Q: The target is cobalamin adenosyltransferase from Bacteria candidate phyla.

Target sequence: MIMLTNKIAKVAIEDAQKEAEGLGIKISIAVVDEHGIIVNLAKMDGAFVVSPEFAYQKAYTSATLGLPTADIAKYSIPGSPYYNIVNILPGKLTTIEGGLPVIIDGNVVGGVGVGGSSDVTQDTLCAKKAVEILKAHIK

Starting minibinder sequence: MSAEDILEEIRELLQEARRKFRRFPESADSNPDPTPAQRAADEENMREVFALLIRAEQLEEELLRRA

Here is the predicted structure of the unmutated complex.
């Protein structure tokens, strides 16, 4: 198994940025490893000022819990025992859509987070592109 | 503790947290109107997951102190 390296993360980030360009949006994208540690983070020129922080939080959350942030959100609604999950690690966890785990053979090897669009489903499309590229190179 | 020892511990804590966390989506989907016993089990699962996540983050901060 080839590890999730900065070199591989740069390829994935470049392709996600091409997806963003095709959608007409400007993004920030973060790639973290299986520990939630940043491997690479890029902010496109003109992306929202706060988007790098959101991209990191989405990547961290999806890597550490092993689910897309959109899915985690479904299980952290009011009345759920997990309602306060975003509060236990301030600045690290989010349930905003745009975070995806990188899973190979049932094992989480990292996470991707994309922020910066006004439509979080477009963030997810860019994140999916990055995950596709990471999985192709890590195999 | 070496940095390598700390990273291995973080990996193990997060693997356990992911394994325990997955039980809750399954429980919630299967039991949309849980009994008191099911609610209690879900709350215990949550406490275990939160403790593992908090411990892993504390070790991440230990790595930063060494840098």
């Amino acid at each position: 198994m080839i590890m999730l390296t900065n070199k591989i993360a740069k390829v994935a980030i470049e392709d996600a940025q091409k997806e963003a360009e095709g959608l007409g949006i400007k993004i920030s994208i973060a790639v973290v490893d299986e520990h939630g540690i940043i491997v690479n983070l890029a902010k496109m020129d003109g992306a929202f000022v706060v988007s790098p922080e959101f991209a990191y939080q989405k990547a961290y959350t999806s890597a550490t819990l092993g689910l897309p942030t959109a899915d985690i959100a479904k299980y952290s609604i009011p009345g759920s025992p997990y309602y306060n999950i975003v509060n236990i690690l301030p600045g690290k966890l989010t349930t905003i859509e745009g975070g995806l785990p990188v899973i190979i053979d049932g094992n989480v090897v990292g996470g991707v987070g994309v922020g910066g669009s006004s439509d979080v489903t477009q963030d997810t499309l860019c994140a999916k592109k990055a995950v596709e590229i990471l999985k192709a190179h890590i195999k | 503790m070496s940095a390598e020892d700390i990273l291995e511990e973080i990996r193990e804590l997060l693997q356990e947290a992911r394994r325990k966390f997955r039980r809750f989506p399954e429980s919630a989907d299967s039991n949309p109107d849980p009994t008191p016993a099911q609610r209690a089990a879900d709350e215990e699962n949550m406490r275990e997951v939160f403790a593992l996540l908090i411990r892993a983050e504390q070790l991440e901060e230990e790595l930063l102190r060494r840098a």

A: All the structures and binding outcomes discussed here are computed predictions, not measurements.

Q: What does Leu7Met/Asp42Tyr/Glu57Lys do to the binder? Leu7 packs against target His35 and shares a backbone hydrogen bond with it, Asp42 grazes target Pro81, and Glu57 rests on target Leu89.

A: It brings a large predicted loss against the parent, meaning the best design so far. Met7 and Tyr42 keep the old contacts, while Lys57 touches target Leu89 and Lys92. The neighbouring lysines may repel each other, but the replacements' effects cannot be separated.

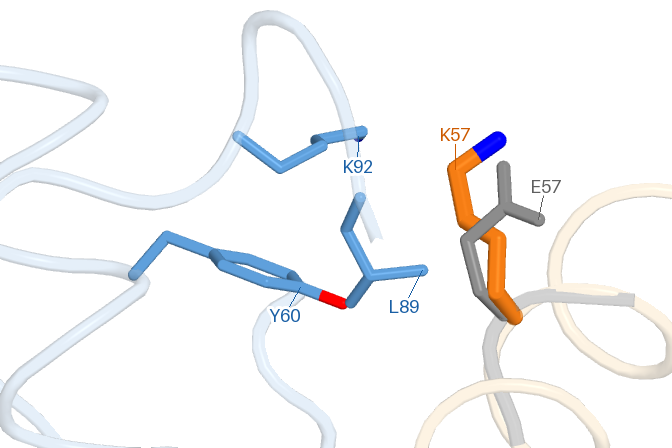
Glu57Lys is shown with target Tyr60, Leu89 and Lys92, with the old side chain gray, the new one orange and the target's residues blue. In every panel, a dashed line is a polar contact in that particular model; the description keeps to bonds found in a majority of the models.

Q: And Asp29Phe/Glu43Phe/Phe50Leu? Asp29 lies against target Tyr75 and hydrogen-bonds to it, Glu43 brushes target Pro81, and Phe50 sits on target Tyr82, Ile85 and Ile88.

A: The predicted loss is large. The binder cannot be reliably placed on the target, so its new contacts are unknown. Giving up both a hydrogen-bonding side chain and a well-packed ring is a plausible cause.

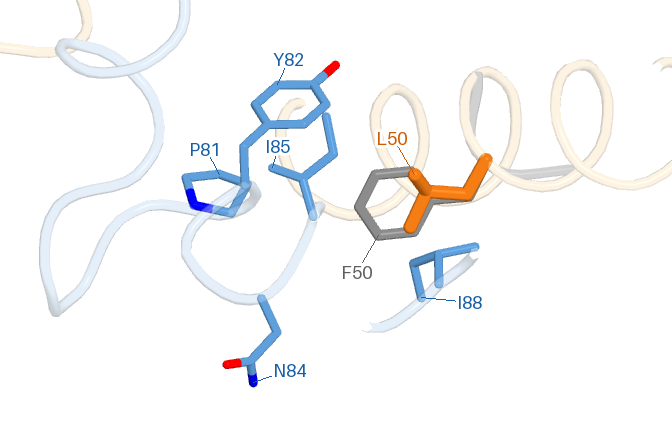
Phe50Leu appears with target residues including Tyr82, Ile85 and Ile88.

Q: What about Leu7Ala, where the binder's first helix meets target His35?

A: That gives a predicted loss. Ala7 keeps both the packing and the backbone hydrogen bond with His35, but contacts shift elsewhere. Binder Arg11 leaves target Glu34, for example, and binder Glu60 trades its salt bridge to target Lys92 for packing on target Tyr60. Leucine's bulk may help set how the helices sit.

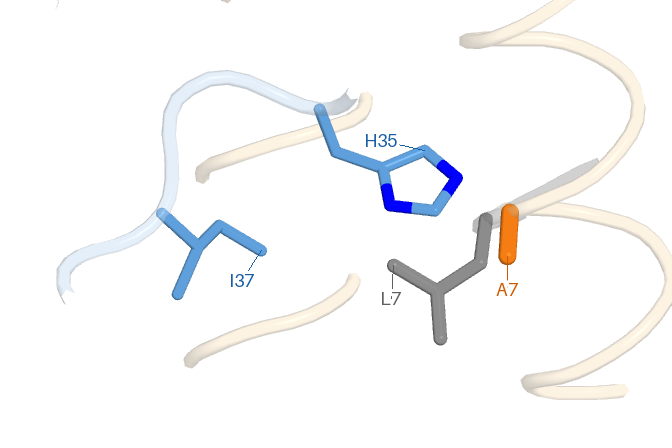
Leu7Ala is drawn beside target His35 and Ile37.

Q: Further along that helix, Phe21 nestles among target Leu65, Leu67, Ile72 and Tyr82. How does Phe21Pro fare?

A: A large predicted loss follows. Pro21 makes only a glancing contact with Tyr82, and binder Phe24 comes away from target Pro81 and Tyr82. Proline probably leaves this hydrophobic patch uncovered and, lacking a backbone amide hydrogen, may also distort the helix.

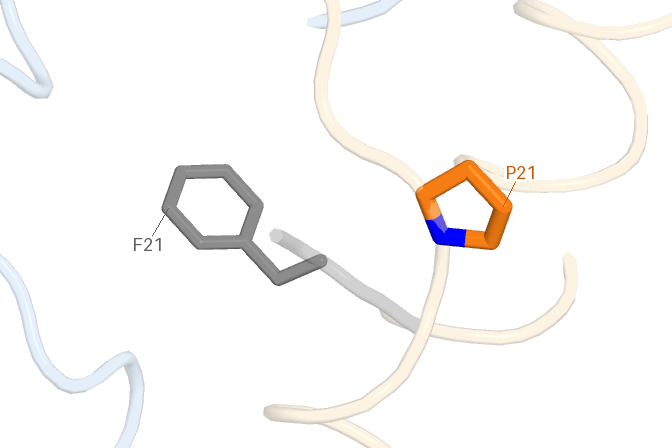
Phe21Pro is shown with the old binder overlaid on the new pose.

Q: Asp42, in the second helix, only skims target Pro81. What happens with Asp42Met?

A: The variant shows a large predicted loss. Met42 still hardly reaches Pro81, binder Arg39 now packs there, and binder Asp29 stops packing on target Tyr75. These small shifts do not explain so large an effect.

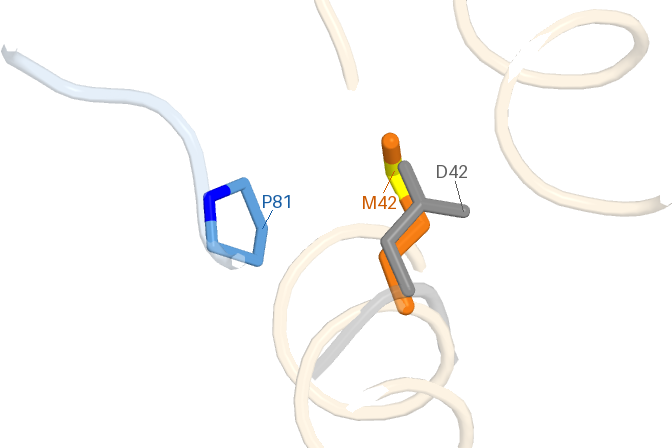
Asp42Met is pictured with target Pro81.

Q: In the same helix, Ile54 lightly touches target Ile88 and Leu89. What comes of Ile54Ala?

A: It is a predicted loss. Ala54 retains just a faint contact with Leu89, while binder Val49 loses target Tyr82 and binder Leu53 loses target Ile88. The isoleucine may support its neighbours' packing despite making little contact itself.

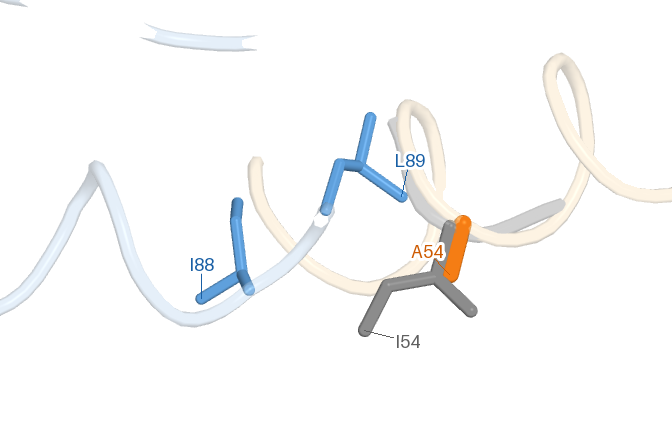
Ile54Ala appears alongside target Ile88 and Leu89.

Q: How about Ala28Ser/Glu43Met/Val49Ile? Ala28 rests against target Tyr75, Glu43 grazes target Pro81, and Val49 meets target Tyr82.

A: Together they produce a large predicted loss. Met43 now packs against Pro81 and Ile49 stays on Tyr82, but Ser28 scarcely reaches Tyr75 and binder Asp29 no longer packs there. A looser fit around Tyr75 may contribute, though no single replacement can be blamed.

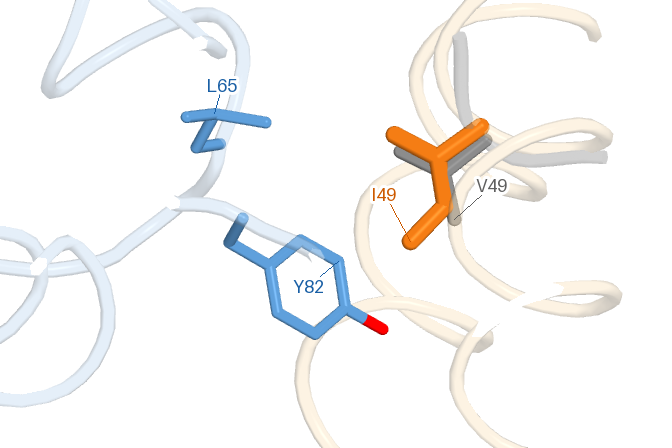
Val49Ile is shown with target Leu65 and Tyr82.

Q: Leu14, in the first helix, lies against target His35 and Thr64. What does Leu14His do?

A: The result is a predicted loss. His14 touches the same residues, but among other shifts, binder Arg18 loses its hydrogen bond to the backbone of target Glu34. A flat, polar ring may fit here less comfortably than leucine.

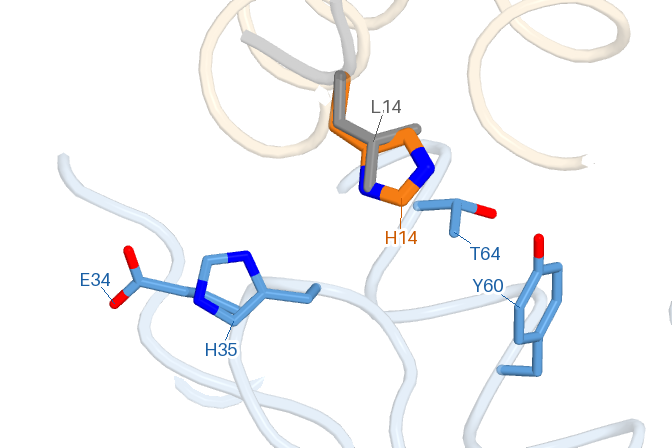
Leu14His is drawn among target Glu34, His35, Tyr60 and Thr64.

Q: And Val49Trp, where the second helix leans on target Tyr82?

A: This causes a large predicted loss, and no dependable bound arrangement emerges. Tryptophan is probably too bulky for the space beside Tyr82. The earlier variant containing Val49Ile is compatible with a tight space, although it includes other replacements.

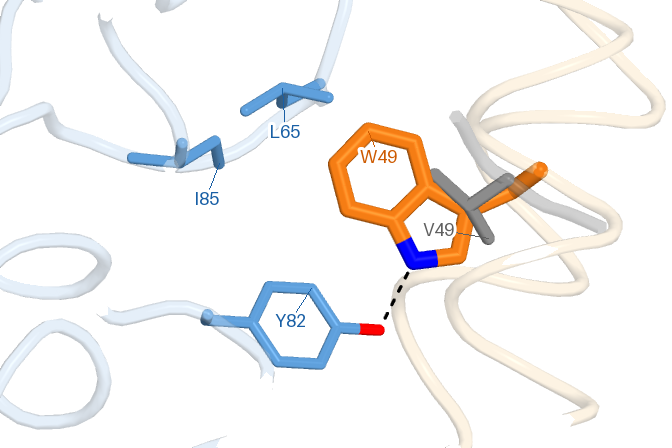
Val49Trp is pictured with target Leu65, Tyr82 and Ile85.

Q: Phe24, in the first helix, spans target Tyr75, Pro81 and Tyr82. What is the outcome of Phe24Gln?

A: There is a large predicted loss. Gln24 merely brushes Tyr75, and that tyrosine also loses its packing with binder Pro25 and Ala28 and its hydrogen bond with binder Asp29. The phenyl ring likely anchors this stretch among the target's rings in a way a flexible amide cannot.

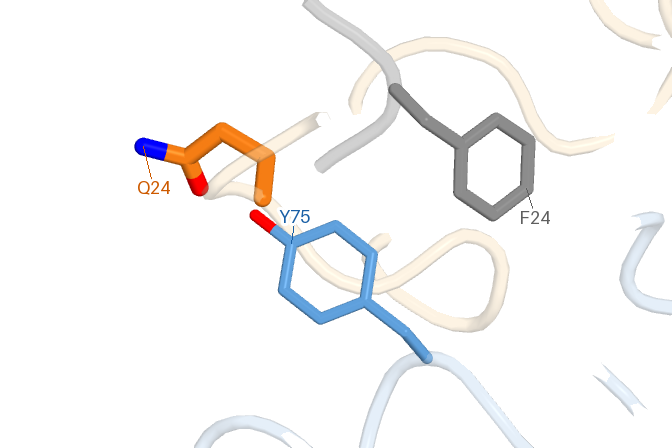
Phe24Gln is shown near target Tyr75, with the old binder superimposed on the new pose.

Q: What about Arg18His/Phe24Gln/Phe50Met? Arg18 hydrogen-bonds to the backbone of target Glu34 and Ala63 and lies along target Leu65, Gly66 and Val108. Both phenylalanines contact target Tyr82 and its neighbours.

A: The combination is a large predicted loss, leaving the binder's position uncertain. Phe24Gln is already very costly alone, so the roles of the others are unclear. Histidine is probably too short to reproduce arginine's hydrogen bonds.

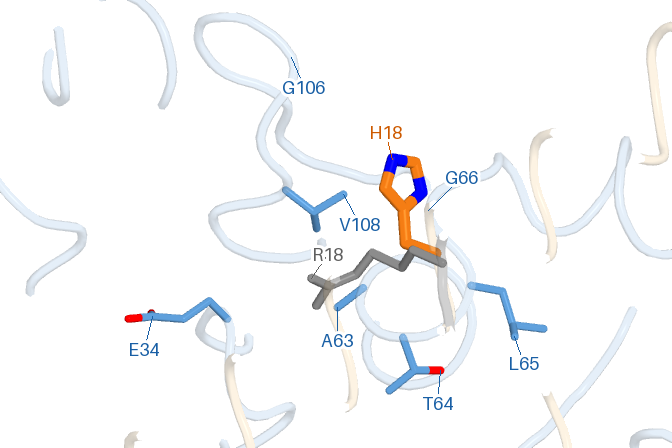
Arg18His appears with target residues including Glu34, Ala63, Leu65, Gly66 and Val108.

Q: Leu14Gln/Arg18His/Phe50Leu changes that same arginine, the leucine on target His35 and Thr64, and the ring on target Tyr82, Ile85 and Ile88. How does it compare?

A: It too gives a large predicted loss, with no trustworthy pose to inspect. Arg18His and Phe50Leu each recur in variants that cannot be placed, which casts suspicion on them, but neither is tested alone.

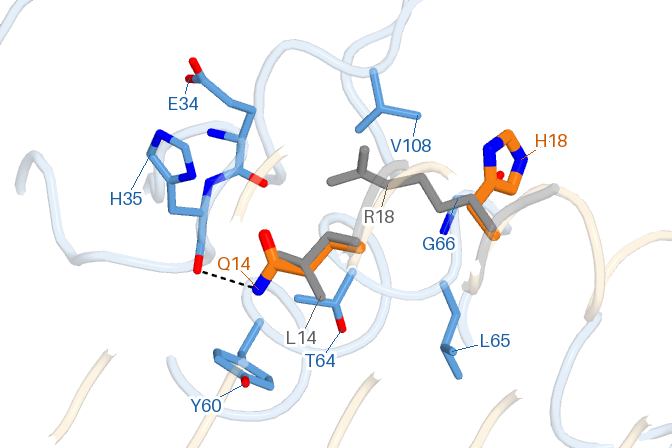
Arg18His and Leu14Gln are drawn with target residues including Glu34, His35, Thr64 and Leu65.

Q: What does Phe21Leu do at the patch formed by target Leu65, Leu67, Ile72 and Tyr82?

A: The predicted loss is large. Leu21 keeps Leu65, Leu67 and Tyr82, and adds a backbone hydrogen bond with Tyr82, but it misses Ile72. Binder Asp29 also parts from target Tyr75. Taken with Phe21Pro, this suggests that the patch needs the ring's reach and shape as well as its hydrophobicity.

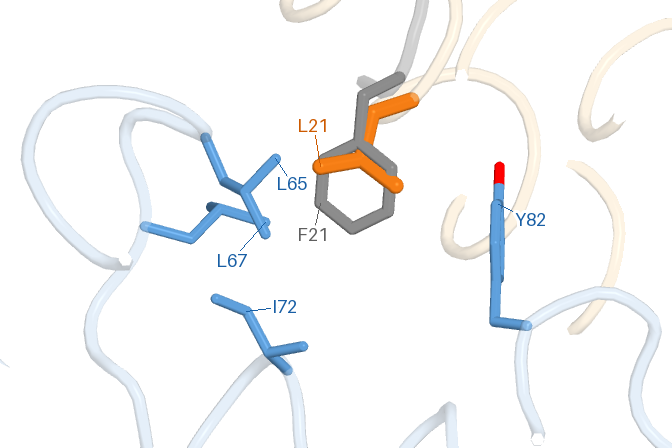
Phe21Leu is shown amid target Leu65, Leu67, Ile72 and Tyr82.

Q: And Phe24Asp, replacing the ring that touches target Tyr75, Pro81 and Tyr82?

A: A large predicted loss results. Asp24 has no lasting contact with the target, and binder Ala28 and Asp29 both lose Tyr75. As with glutamine, a polar group seems a poor match for these rings, and burying a charge would add a further cost.

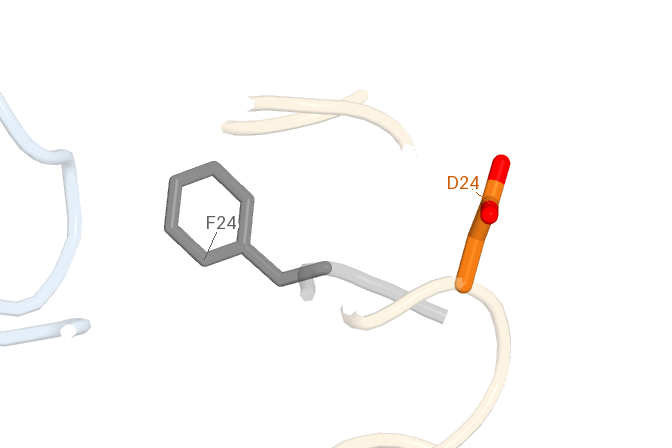
Phe24Asp is pictured with the old binder laid over the new pose.

Q: Glu43, in the second helix, is only just in contact with target Pro81. What happens with Glu43Lys?

A: Predicted binding is essentially unchanged, and the parent stays. Lys43 touches Pro81 just as lightly. The position probably faces mostly solvent, where either charge is acceptable.

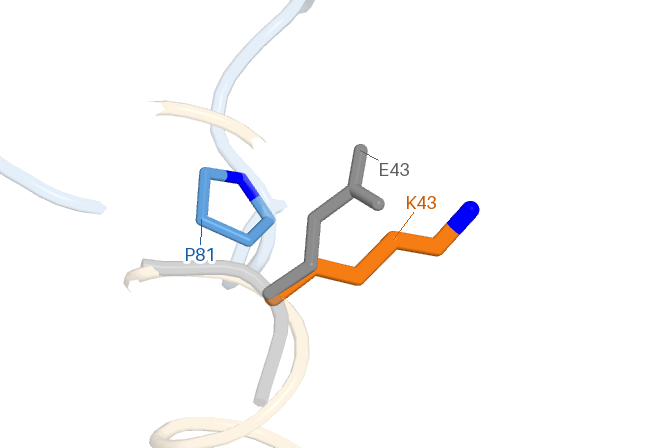
Glu43Lys appears next to target Pro81.

Q: Pro25, in the first helix, packs against target Tyr75. How does Pro25Val fare?

A: It yields a predicted gain and becomes the new parent. Val25 also packs against Tyr75, so the contacts alone do not explain the difference. Valine may fit the ring more snugly, or removing proline may relax the helix backbone.

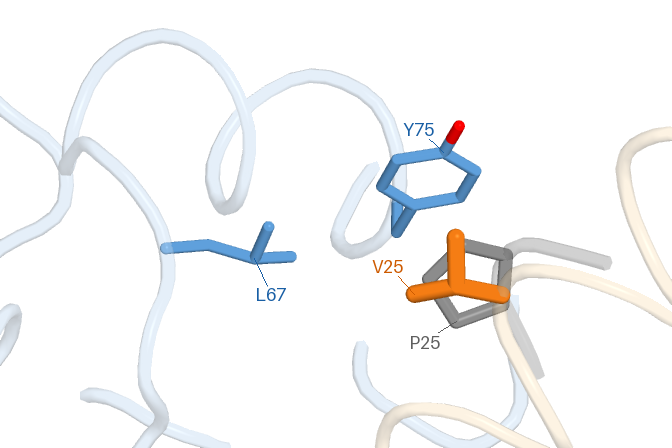
Pro25Val is drawn with target Leu67 and Tyr75.

Q: With Val25 in place, what does Ile10Met/Phe50Tyr/Glu57Asn do? In this parent, Ile10 touches target His35, and Phe50 sits on target Tyr82, Ile85 and Ile88. Glu57 packs against target Leu89 and Lys92, forming a salt bridge with the lysine.

A: This is a further predicted gain, and all three replacements are kept. Met10 stays on His35. Tyr50 preserves the ring's packing and adds a hydrogen bond to the backbone of Ile85. Asn57 remains against Leu89 and hydrogen-bonds to Lys92 in place of the salt bridge. Adding a polar contact while keeping the ring at position 50 may help, but no variant isolates that effect.

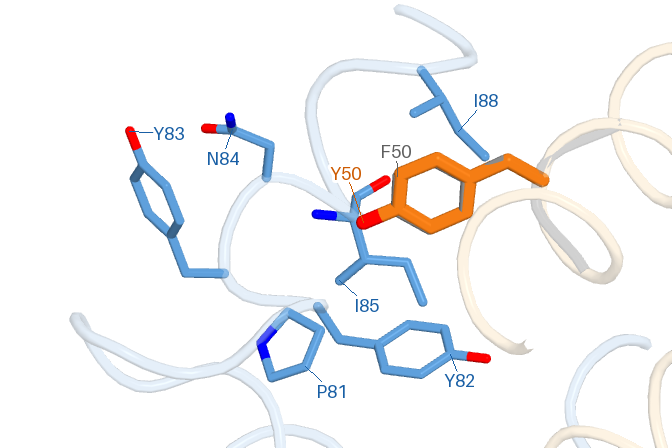
Phe50Tyr is shown with target residues including Tyr82, Ile85 and Ile88.

Q: Which design is best overall?

A: The one carrying Ile10Met/Pro25Val/Phe50Tyr/Glu57Asn, a predicted gain over the starting binder.

Final sequence: MSAEDILEEMRELLQEARRKFRRFVESADSNPDPTPAQRAADEENMREVYALLIRANQLEEELLRRA

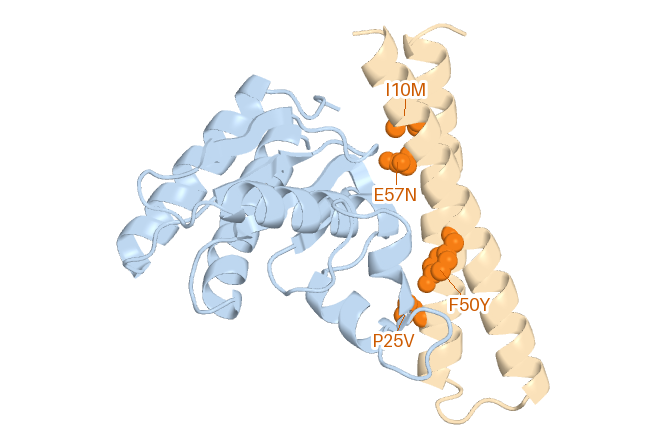
The whole final complex is shown with the target pale blue, the binder pale orange and the side chains that differ from the start as orange spheres.

Q: What does this target want from a binder?

A: The predictions favor aromatic rings around target Tyr82. The clearest cases are binder Phe21, which also covers target Leu65, Leu67 and Ile72, and binder Phe24, which reaches target Tyr75 and Pro81. An aromatic residue at binder position 50 appears to suit target Ile85 and Ile88, though that evidence comes only from combined replacements.

Around those rings, they favor modestly sized nonpolar side chains: binder Val25 on target Tyr75, binder Val49 on target Tyr82, and binder Leu7 and Leu14 on target His35. The best design also makes polar links from binder Arg18 to the target backbone, from binder Asp29 to target Tyr75, and from binder Asn57 and Glu60 to target Lys92, although their individual worth is untested.

In the binder, the predictions disfavor giving up the ring at 21 or 24, tryptophan at 49, histidine at 14 and alanine at 7. Light contact does not make a position free to change: Glu43 tolerates lysine, but Asp42Met and Ile54Ala both bring predicted losses.